# Side-chain swaps in a nanobody against a STAS/SEC14 domain-containing protein

A tyrosine near the end of a helix marked the binding site on this STAS/SEC14 domain-containing protein from an unclassified Winogradskyella. The site ran from that helix, with its exposed aspartates, across to an N-terminal strand. Nothing was measured at the bench: all structures and effects on binding were predicted by a model.

Target sequence: MTDSLHLYFCDITIFKNYFIVVMKEGTDITVGHSDVLFDISKTYFGGKQFVYISNRINSYSVNPNVYKKINEIENLAGFAVVSYGFKTSGNVKIEQLYFDKPIEVFDNINDAKEWAKSVVKNLT

Starting nanobody (VHH): QVQLVESGGGLVRTGGSLRLSCAASGSINRYSAFKWYRQAPGLQREWIATIISKDVISYASSVEGRFTGSRENEETVYLYLNNLEPEDTAVYYCEVRLYRDGERYWGQGTQVTVSS

Predicted structure:
């Protein structure tokens, strides 16, 4: 773990090649929030390839345009979703419409972390 | 290549307030991250806050609600210390992490002393 950030809408844990985002319960995520995530990605990764891990512990809503904005991050190598139990898989199908980068769904954080490392390794 | 100067420390009574400043020079841009740390006598250095931008600031739980960070511009950050307690007595350090290579630079620190 390189760093952690506690923001009003999410908690972020930053690693060498990925960050893990936990959105706070009941939050409505808009493009303004994605601008914050962009700034964080630039600060910690610069131009180096990284993976975004969405750890969906809480219930929240996301404006679909957020996924379009996140996809515009040039050095984003992949997007991982960690989903627990009956949490919606429909969000993943919506995300797939906006991403031209690898996207995968996992039921635990450790598999997502291993996938993230593999994705970045294969690109460098 | 980067030099940091902290200022604004001093002696203050319990319940008092101070504003610390950190001014950086050299290869600094808007993506360079600033951090505040403190080190009390005989203790390990403690992370206090991370300042990414005007709107992206993270705090340690020990100071959340009492301390407020801000970023004036690319080269200058502040830390507002409110409702100070004797346990806040420490040398406060600023660190900057450069965007391009992730290299870290530290200032020499500024002393904050809180009397009871």
């Amino acid at each position: 773990m390189t760093d952690s950030l506690h923001l009003y809408f999410c908690d972020i844990t930053i690693f060498k090649n990925y960050f893990i985002v936990v959105m706070k319960e009941g939050t409505d995520i808009t493009v303004g929030h994605s601008d914050v995530l962009f700034d964080i990605s630039k600060t910690y990764f610069g131009g180096k390839q990284f993976v975004y891990i969405s750890n969906r512990i809480n219930s929240y809503s996301v404006n679909p345009n957020v996924y379009k904005k996140i996809n515009e991050i040039e050095n984003l190598a992949g997007f991982a979703v960690v989903s627990y139990g009956f949490k919606t898989s429909g969000n993943v199908k919506i995300e797939q419409l906006y991403f031209d980068k690898p996207i995968e769904v996992f039921d635990n954080i450790n598999d997502a972390k291993e996938w993230a490392k593999s994705v970045v390794k294969n690109l460098t | 290549q980067v030099q940091l100067v902290e200022s604004g420390g001093g002696l203050v009574r319990t319940g008092g307030s101070l504003r610390l400043s950190c001014a950086a020079s050299g290869s600094i841009n808007r993506y360079s991250a600033f951090k505040w740390y403190r080190q009390a006598p005989g203790l390990q250095r403690e992370w206090i806050a991370t300042i990414i931008s005007k709107d992206v600031i993270s705090y340690a739980s020990s100071v959340e609600g009492r301390f407020t960070g801000s970023r004036e511009n690319e080269e200058t950050v502040y830390l507002y210390l409110n409702n100070l307690e004797p346990e806040d007595t420490a040398v406060y350090y600023c660190e900057v992490r450069l965007y391009r290579d992730g290299e870290r630079y530290w200032g020499q620190g500024t002393q904050v002393t809180v009397s009871s």

Residues were numbered sequentially along each chain, without an antibody scheme. At the start, the binder's CDR1 and CDR3 met the target helix around K42 and T43, while CDR2 spanned the helix and the strand at L5 to L7. Each candidate carried one swap in the binder and was compared with the parent, the best design so far.

## S58I

S58I, in CDR2, was predicted to be very harmful. The serine had rested against target L5 and H6 and hydrogen-bonded to the H6 backbone. With isoleucine, the model found no reliable binding arrangement. A bulkier side chain without a hydroxyl probably suited this strand poorly.

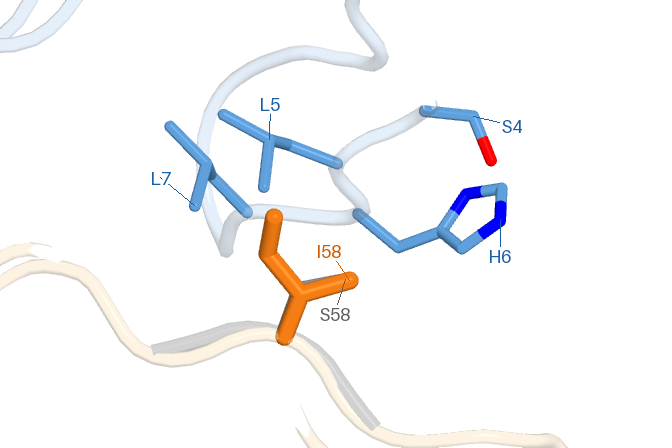
S58I laid onto the parent's pose beside target L5 and H6, with the old side chain gray, the new one orange and target residues blue. Throughout, dashed lines are the polar contacts of just the one model drawn; the discussion ignores those that don't recur across predictions.

## Y31R

The CDR1 swap Y31R was predicted to be strongly helpful, and this candidate became the parent. Tyrosine had leaned on target K42, with a backbone hydrogen bond to T43. Arginine hydrogen-bonded to the backbone of T43 and Y44 and lay against T43 and G46. Helix ends expose carbonyl oxygens, which plausibly suited its guanidinium group.

The surrounding interface shifted too. Binder W47 gained contact with target H6, and binder Y99 traded its hydrogen bond to K42 for one to D3 while reaching T2. Binder V56 lost contact with L7, and R97 lost its bond to the T43 backbone.

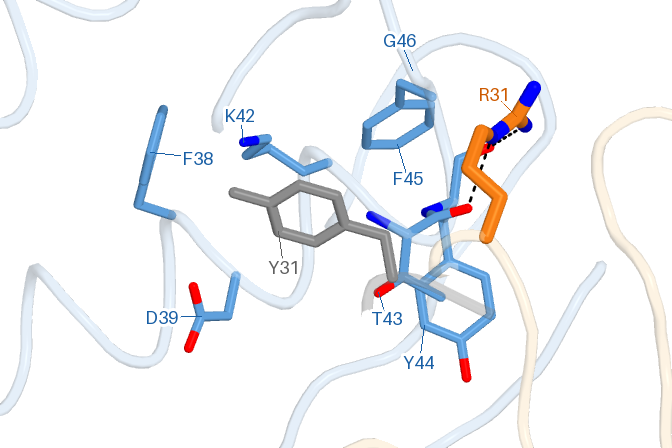
Y31R with target K42, T43, Y44 and G46.

## Y99R

In CDR3, Y99R was predicted to do substantial harm. The tyrosine had nestled against target T2, T43 and Y44 while hydrogen-bonding to D3. Arginine could in principle pair with that aspartate, yet no dependable complex emerged, suggesting that charge could not substitute for the ring's fit.

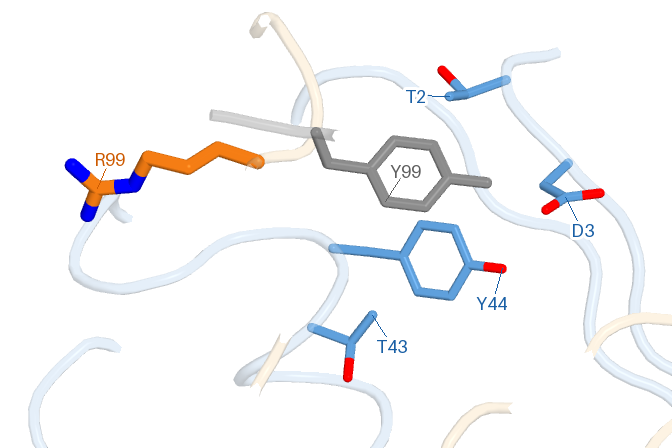
Y99R with target T2, D3, T43 and Y44.

## V56W

A large harmful effect was predicted for V56W. This CDR2 valine had sat against I40 on the target helix. The tryptophan candidate could not be placed with confidence, perhaps because an indole needed more room than the site offered.

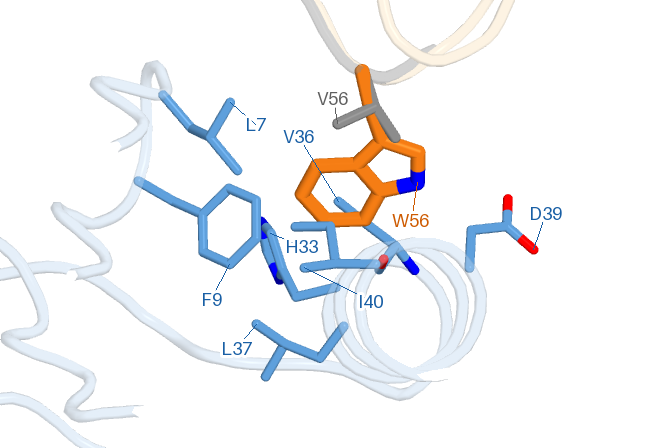
V56W laid onto the parent's pose near target L7, V36 and I40.

## V56L

V56L was also predicted to be very harmful. Leucine preserved the hydrophobic character of the valine that had touched target I40, but the pose again became uncertain. Even one extra carbon, with branching farther from the backbone, seemed to fit badly, so V56 stayed.

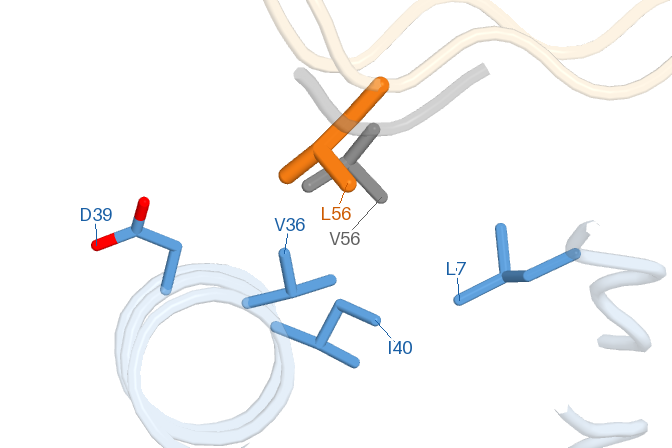
V56L with target L7, V36, D39 and I40.

## D55V

The model predicted D55V, in CDR2, to be markedly harmful. The aspartate had made no consistent target contact. Valine only grazed target V36, and binder I52 lost contact with L5. Removing a negative charge near the acidic helix was apparently not enough, though these small contact changes left the size of the loss unexplained.

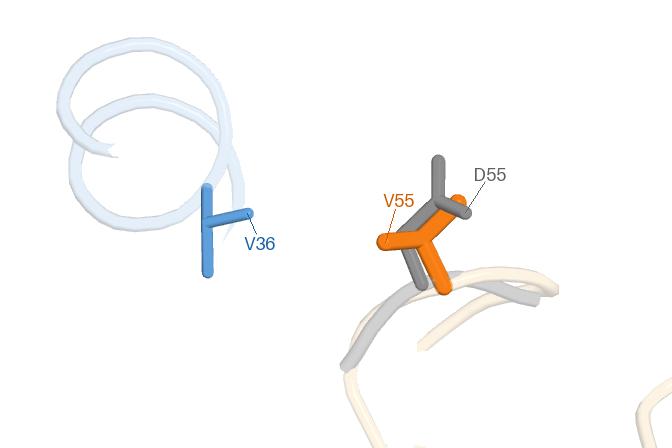
D55V with target V36.

## D55R

D55R was predicted to be helpful and was carried forward with Y31R in the new parent. Where aspartate had held no lasting contact, arginine lay along target D35 and D39 and formed a salt bridge with D39. Binder S53 gained a hydrogen bond to D39, and V56 came to rest against it. The longer side chain probably helped by reaching the helix and drawing CDR2 into closer engagement.

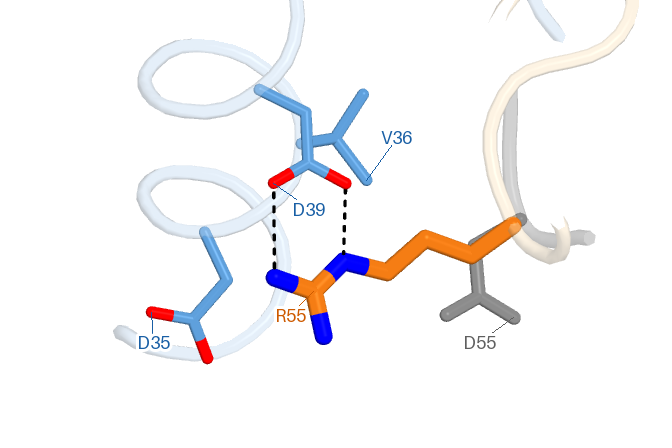
D55R with target D35, V36 and D39.

## Y59S

For Y59S, in CDR2, the prediction was severely harmful. Both tyrosine and serine merely brushed target H6, so the contacts did not explain the result. The ring may have supported the nanobody's own structure.

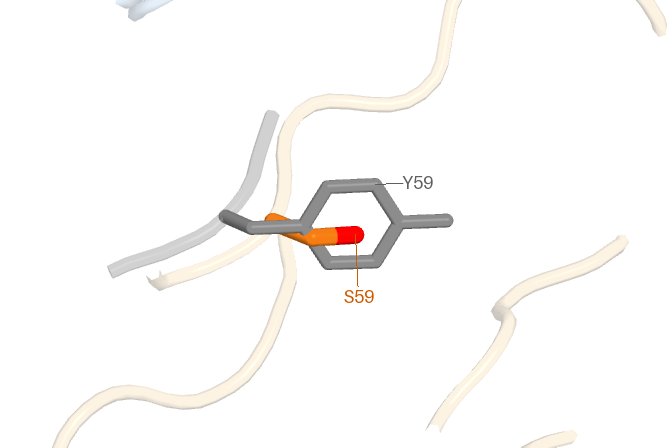
Y59S, with no target residue close enough to be drawn.

## S58Y

S58Y was predicted to be highly harmful. Serine had touched target L5 and hydrogen-bonded to the H6 backbone, whereas tyrosine yielded no trustworthy pose. Tyrosine has a hydroxyl too, but much farther from the backbone. Together with S58I, this suggested that the strand needed a small residue opposite it.

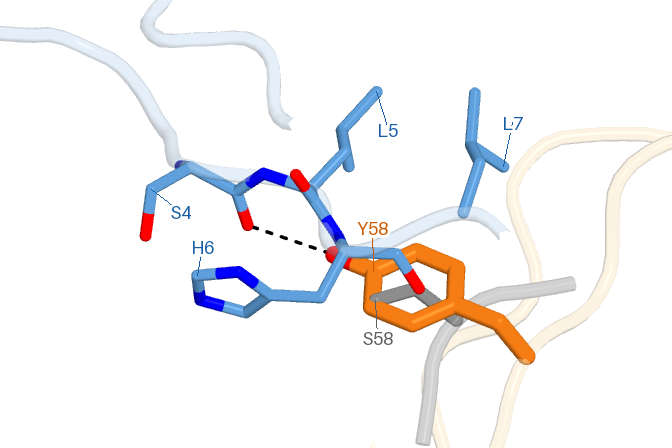
S58Y with target S4, L5, H6 and L7.

## R31I

Swapping the CDR1 arginine in R31I was predicted to be very harmful. Isoleucine had no side-chain donors to replace the hydrogen bonds to the target backbone at T43 and Y44, and less reach toward G46. The model no longer settled on a complex, consistent with the arginine acting as an anchor.

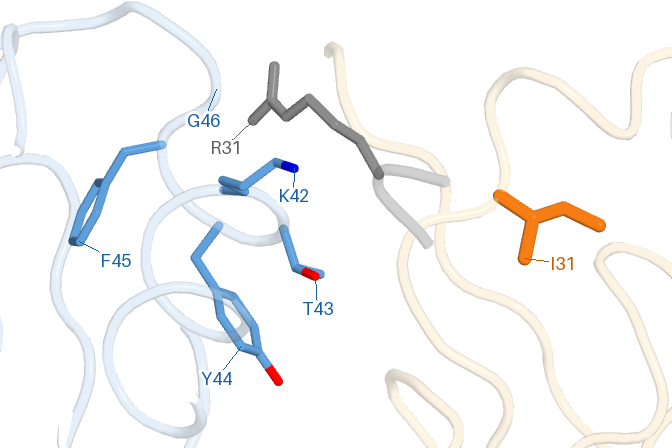
R31I laid onto the parent's pose near target T43, Y44 and G46.

## R55I

R55I was predicted to be harmless, with no clear gain, so the parent kept its arginine. Isoleucine gave up the salt bridge to target D39 but still lay against D35 and D39 and added V36. Positive charge therefore seemed dispensable. Given the poor showing of the shorter valine in an earlier parent, reaching the helix surface may have mattered more.

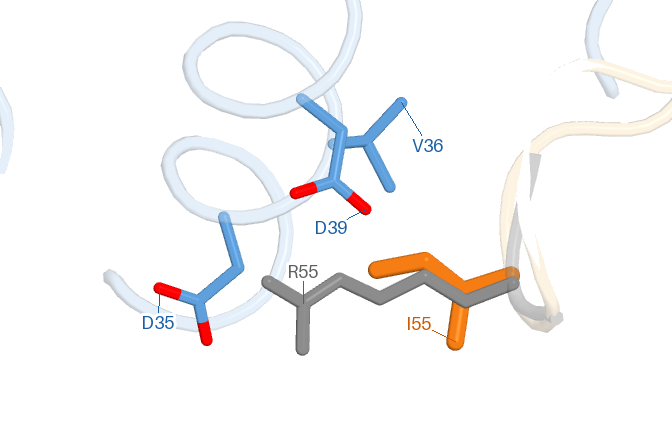
R55I with target D35, V36 and D39.

## I52L

The CDR2 swap I52L was predicted to be harmless but no improvement, and I52 stayed. Leucine retained isoleucine's contacts with target T43 and Y44 and added L5 and I40. Meanwhile, binder S53 lost its hydrogen bond to D39, and V56 lost contact with the same residue. These gains and losses may have cancelled.

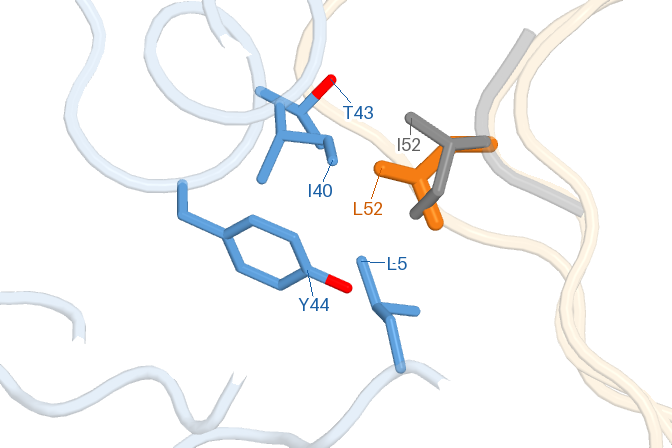
I52L with target L5, I40, T43 and Y44.

## R31K

R31K was predicted to be strongly harmful. Lysine kept the positive charge but only skimmed target K42 and T43, losing the backbone hydrogen bonds to T43 and Y44 and the contact with G46. The helix end appeared to favor arginine's flat, broad array of donors over a compact ammonium group.

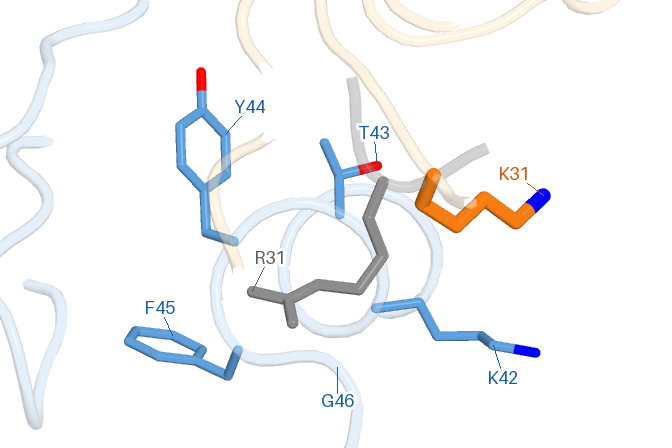
R31K with target K42, T43, Y44 and G46.

## Y99W

Considerable harm was predicted from Y99W. Tyrosine had bridged target T2 and D3 to T43 and Y44, while tryptophan barely reached T43. Binder R31 gained a hydrogen bond to the K42 backbone, which evidently did not compensate. Aromatic character alone seemed insufficient without tyrosine's shape and hydroxyl.

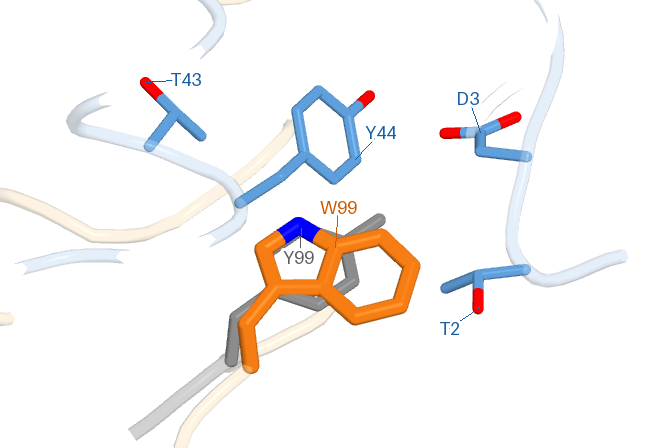
Y99W with target T2, D3, T43 and Y44.

## I52V

I52V was predicted to be helpful and joined Y31R/D55R in the parent. Valine kept the contacts with target T43 and Y44 and added L5. Binder S53 now also pressed against D39, although R31 lost its packing on T43 and V56 its contact with I40. Leucine had reached L5 without benefit, so that contact alone was an unlikely explanation. The smaller valine may have let CDR2 settle better around D39.

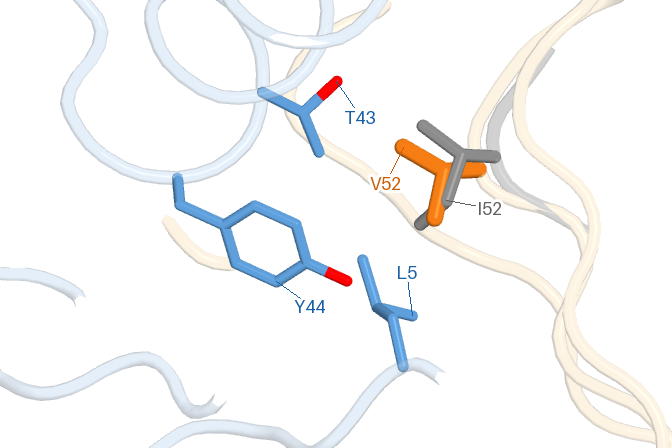
I52V with target L5, T43 and Y44.

## A33V

In CDR1, A33V was predicted to be harmful. Valine turned alanine's glancing touch on target Y44 into firm contact, and binder R31 and V56 regained T43 and I40, respectively. However, binder R55 lost its packing against D35, and Y99 pulled away from T2 and T43. The added bulk probably displaced more useful interactions.

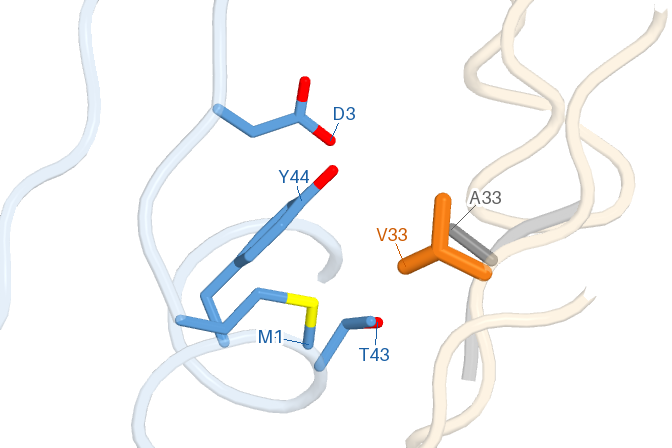
A33V with target D3, T43 and Y44.

## S32T

S32T, also in CDR1, was predicted to be harmless, leaving the outlook essentially unchanged. Serine and threonine each made only marginal contact with target T43, so the extra methyl group seemed to have little to do. The parent retained S32.

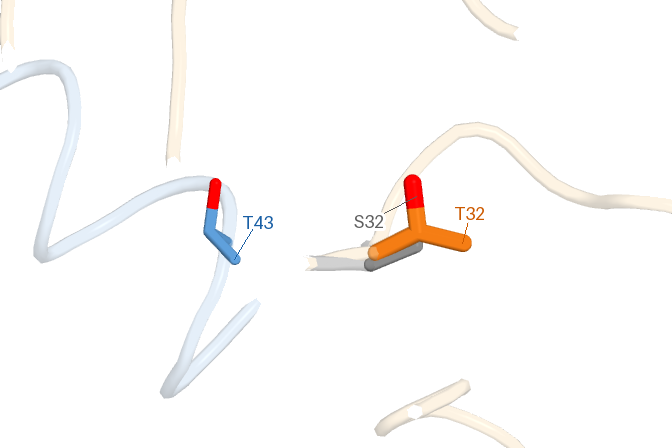
S32T with target T43.

## I57P

The prediction for I57P, in CDR2, was very harmful. Isoleucine had only lightly touched target H6 and L7, yet proline left the binding arrangement unresolved. Proline restricts the backbone and lacks an amide hydrogen, so it may have distorted the segment carrying binder V56 and S58.

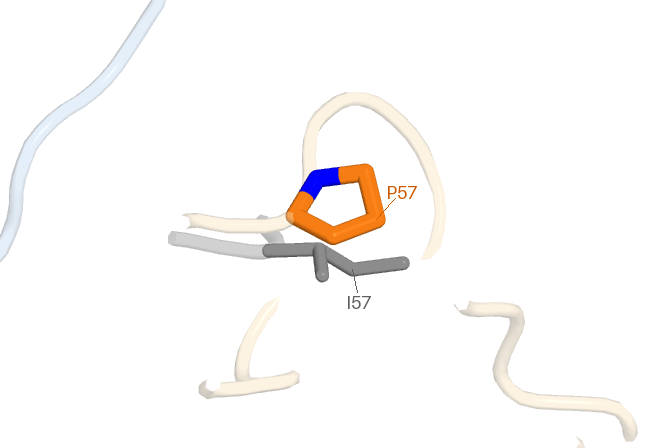
I57P, with no target residue close enough to be drawn.

## Y99N

Y99N was predicted to be highly harmful. Asparagine maintained none of tyrosine's contacts with target T2, D3, T43 and Y44. Binder R31 also lost its backbone hydrogen bonds to T43 and Y44, lying against K42 and T43 instead. A short polar residue apparently could not span the gap, and its effect spread to CDR1.

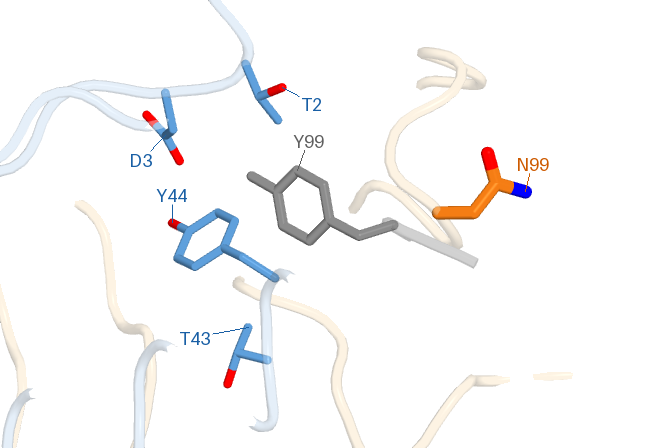
Y99N with target T2, D3, T43 and Y44.

## The final design

The best design overall carried Y31R/I52V/D55R. It was predicted to bind far better than the starting nanobody, and its interface was modelled with confidence.

Final sequence: QVQLVESGGGLVRTGGSLRLSCAASGSINRRSAFKWYRQAPGLQREWIATIVSKRVISYASSVEGRFTGSRENEETVYLYLNNLEPEDTAVYYCEVRLYRDGERYWGQGTQVTVSS

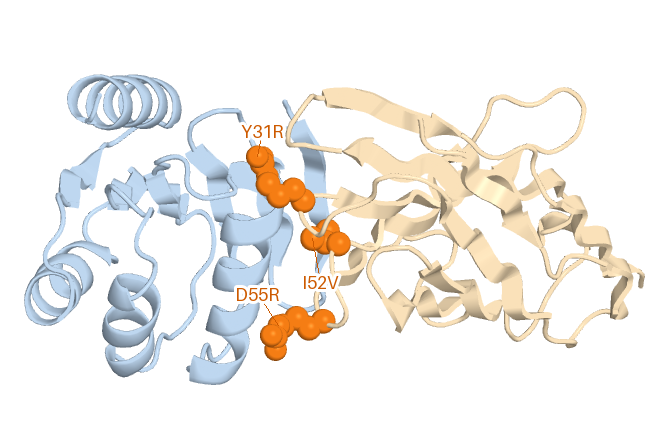
The whole final complex, with the target pale blue, the binder pale orange and the side chains that differ from the start as orange spheres.

## What this target wants from a binder

At the helix end, the predictions favored arginine at binder position 31, hydrogen-bonding to the target backbone at T43 and Y44. They favored tyrosine at 99, linking those residues to T2 and D3. Neither a matching charge at 31 nor another aromatic ring at 99 was an adequate substitute.

Along the helix, binder position 55 did best with a side chain that reached target D35 and D39. Arginine formed salt bridges with both in the final model, though isoleucine had scored comparably when tried. Compact valines were favored at 52, against L5, T43 and Y44, and at 56, against L7, V36 and D39. At the strand, the preference was a small serine at 58, bonded to the H6 backbone.

Supporting contacts, not tested by swaps, came from binder K35 with target D3, W47 with H6, T50 with L5 and S53 with D39. Binder R30, initially paired with D39, ended beside the like-charged K42, a possible liability.

The predictions argued against extra bulk at binder positions 33, 56 and 58, valine at 55, proline at 57 and replacing Y59 with serine. Overall, they favored a compact CDR2 spanning helix and strand, with precisely placed hydrogen-bond donors around the helix end.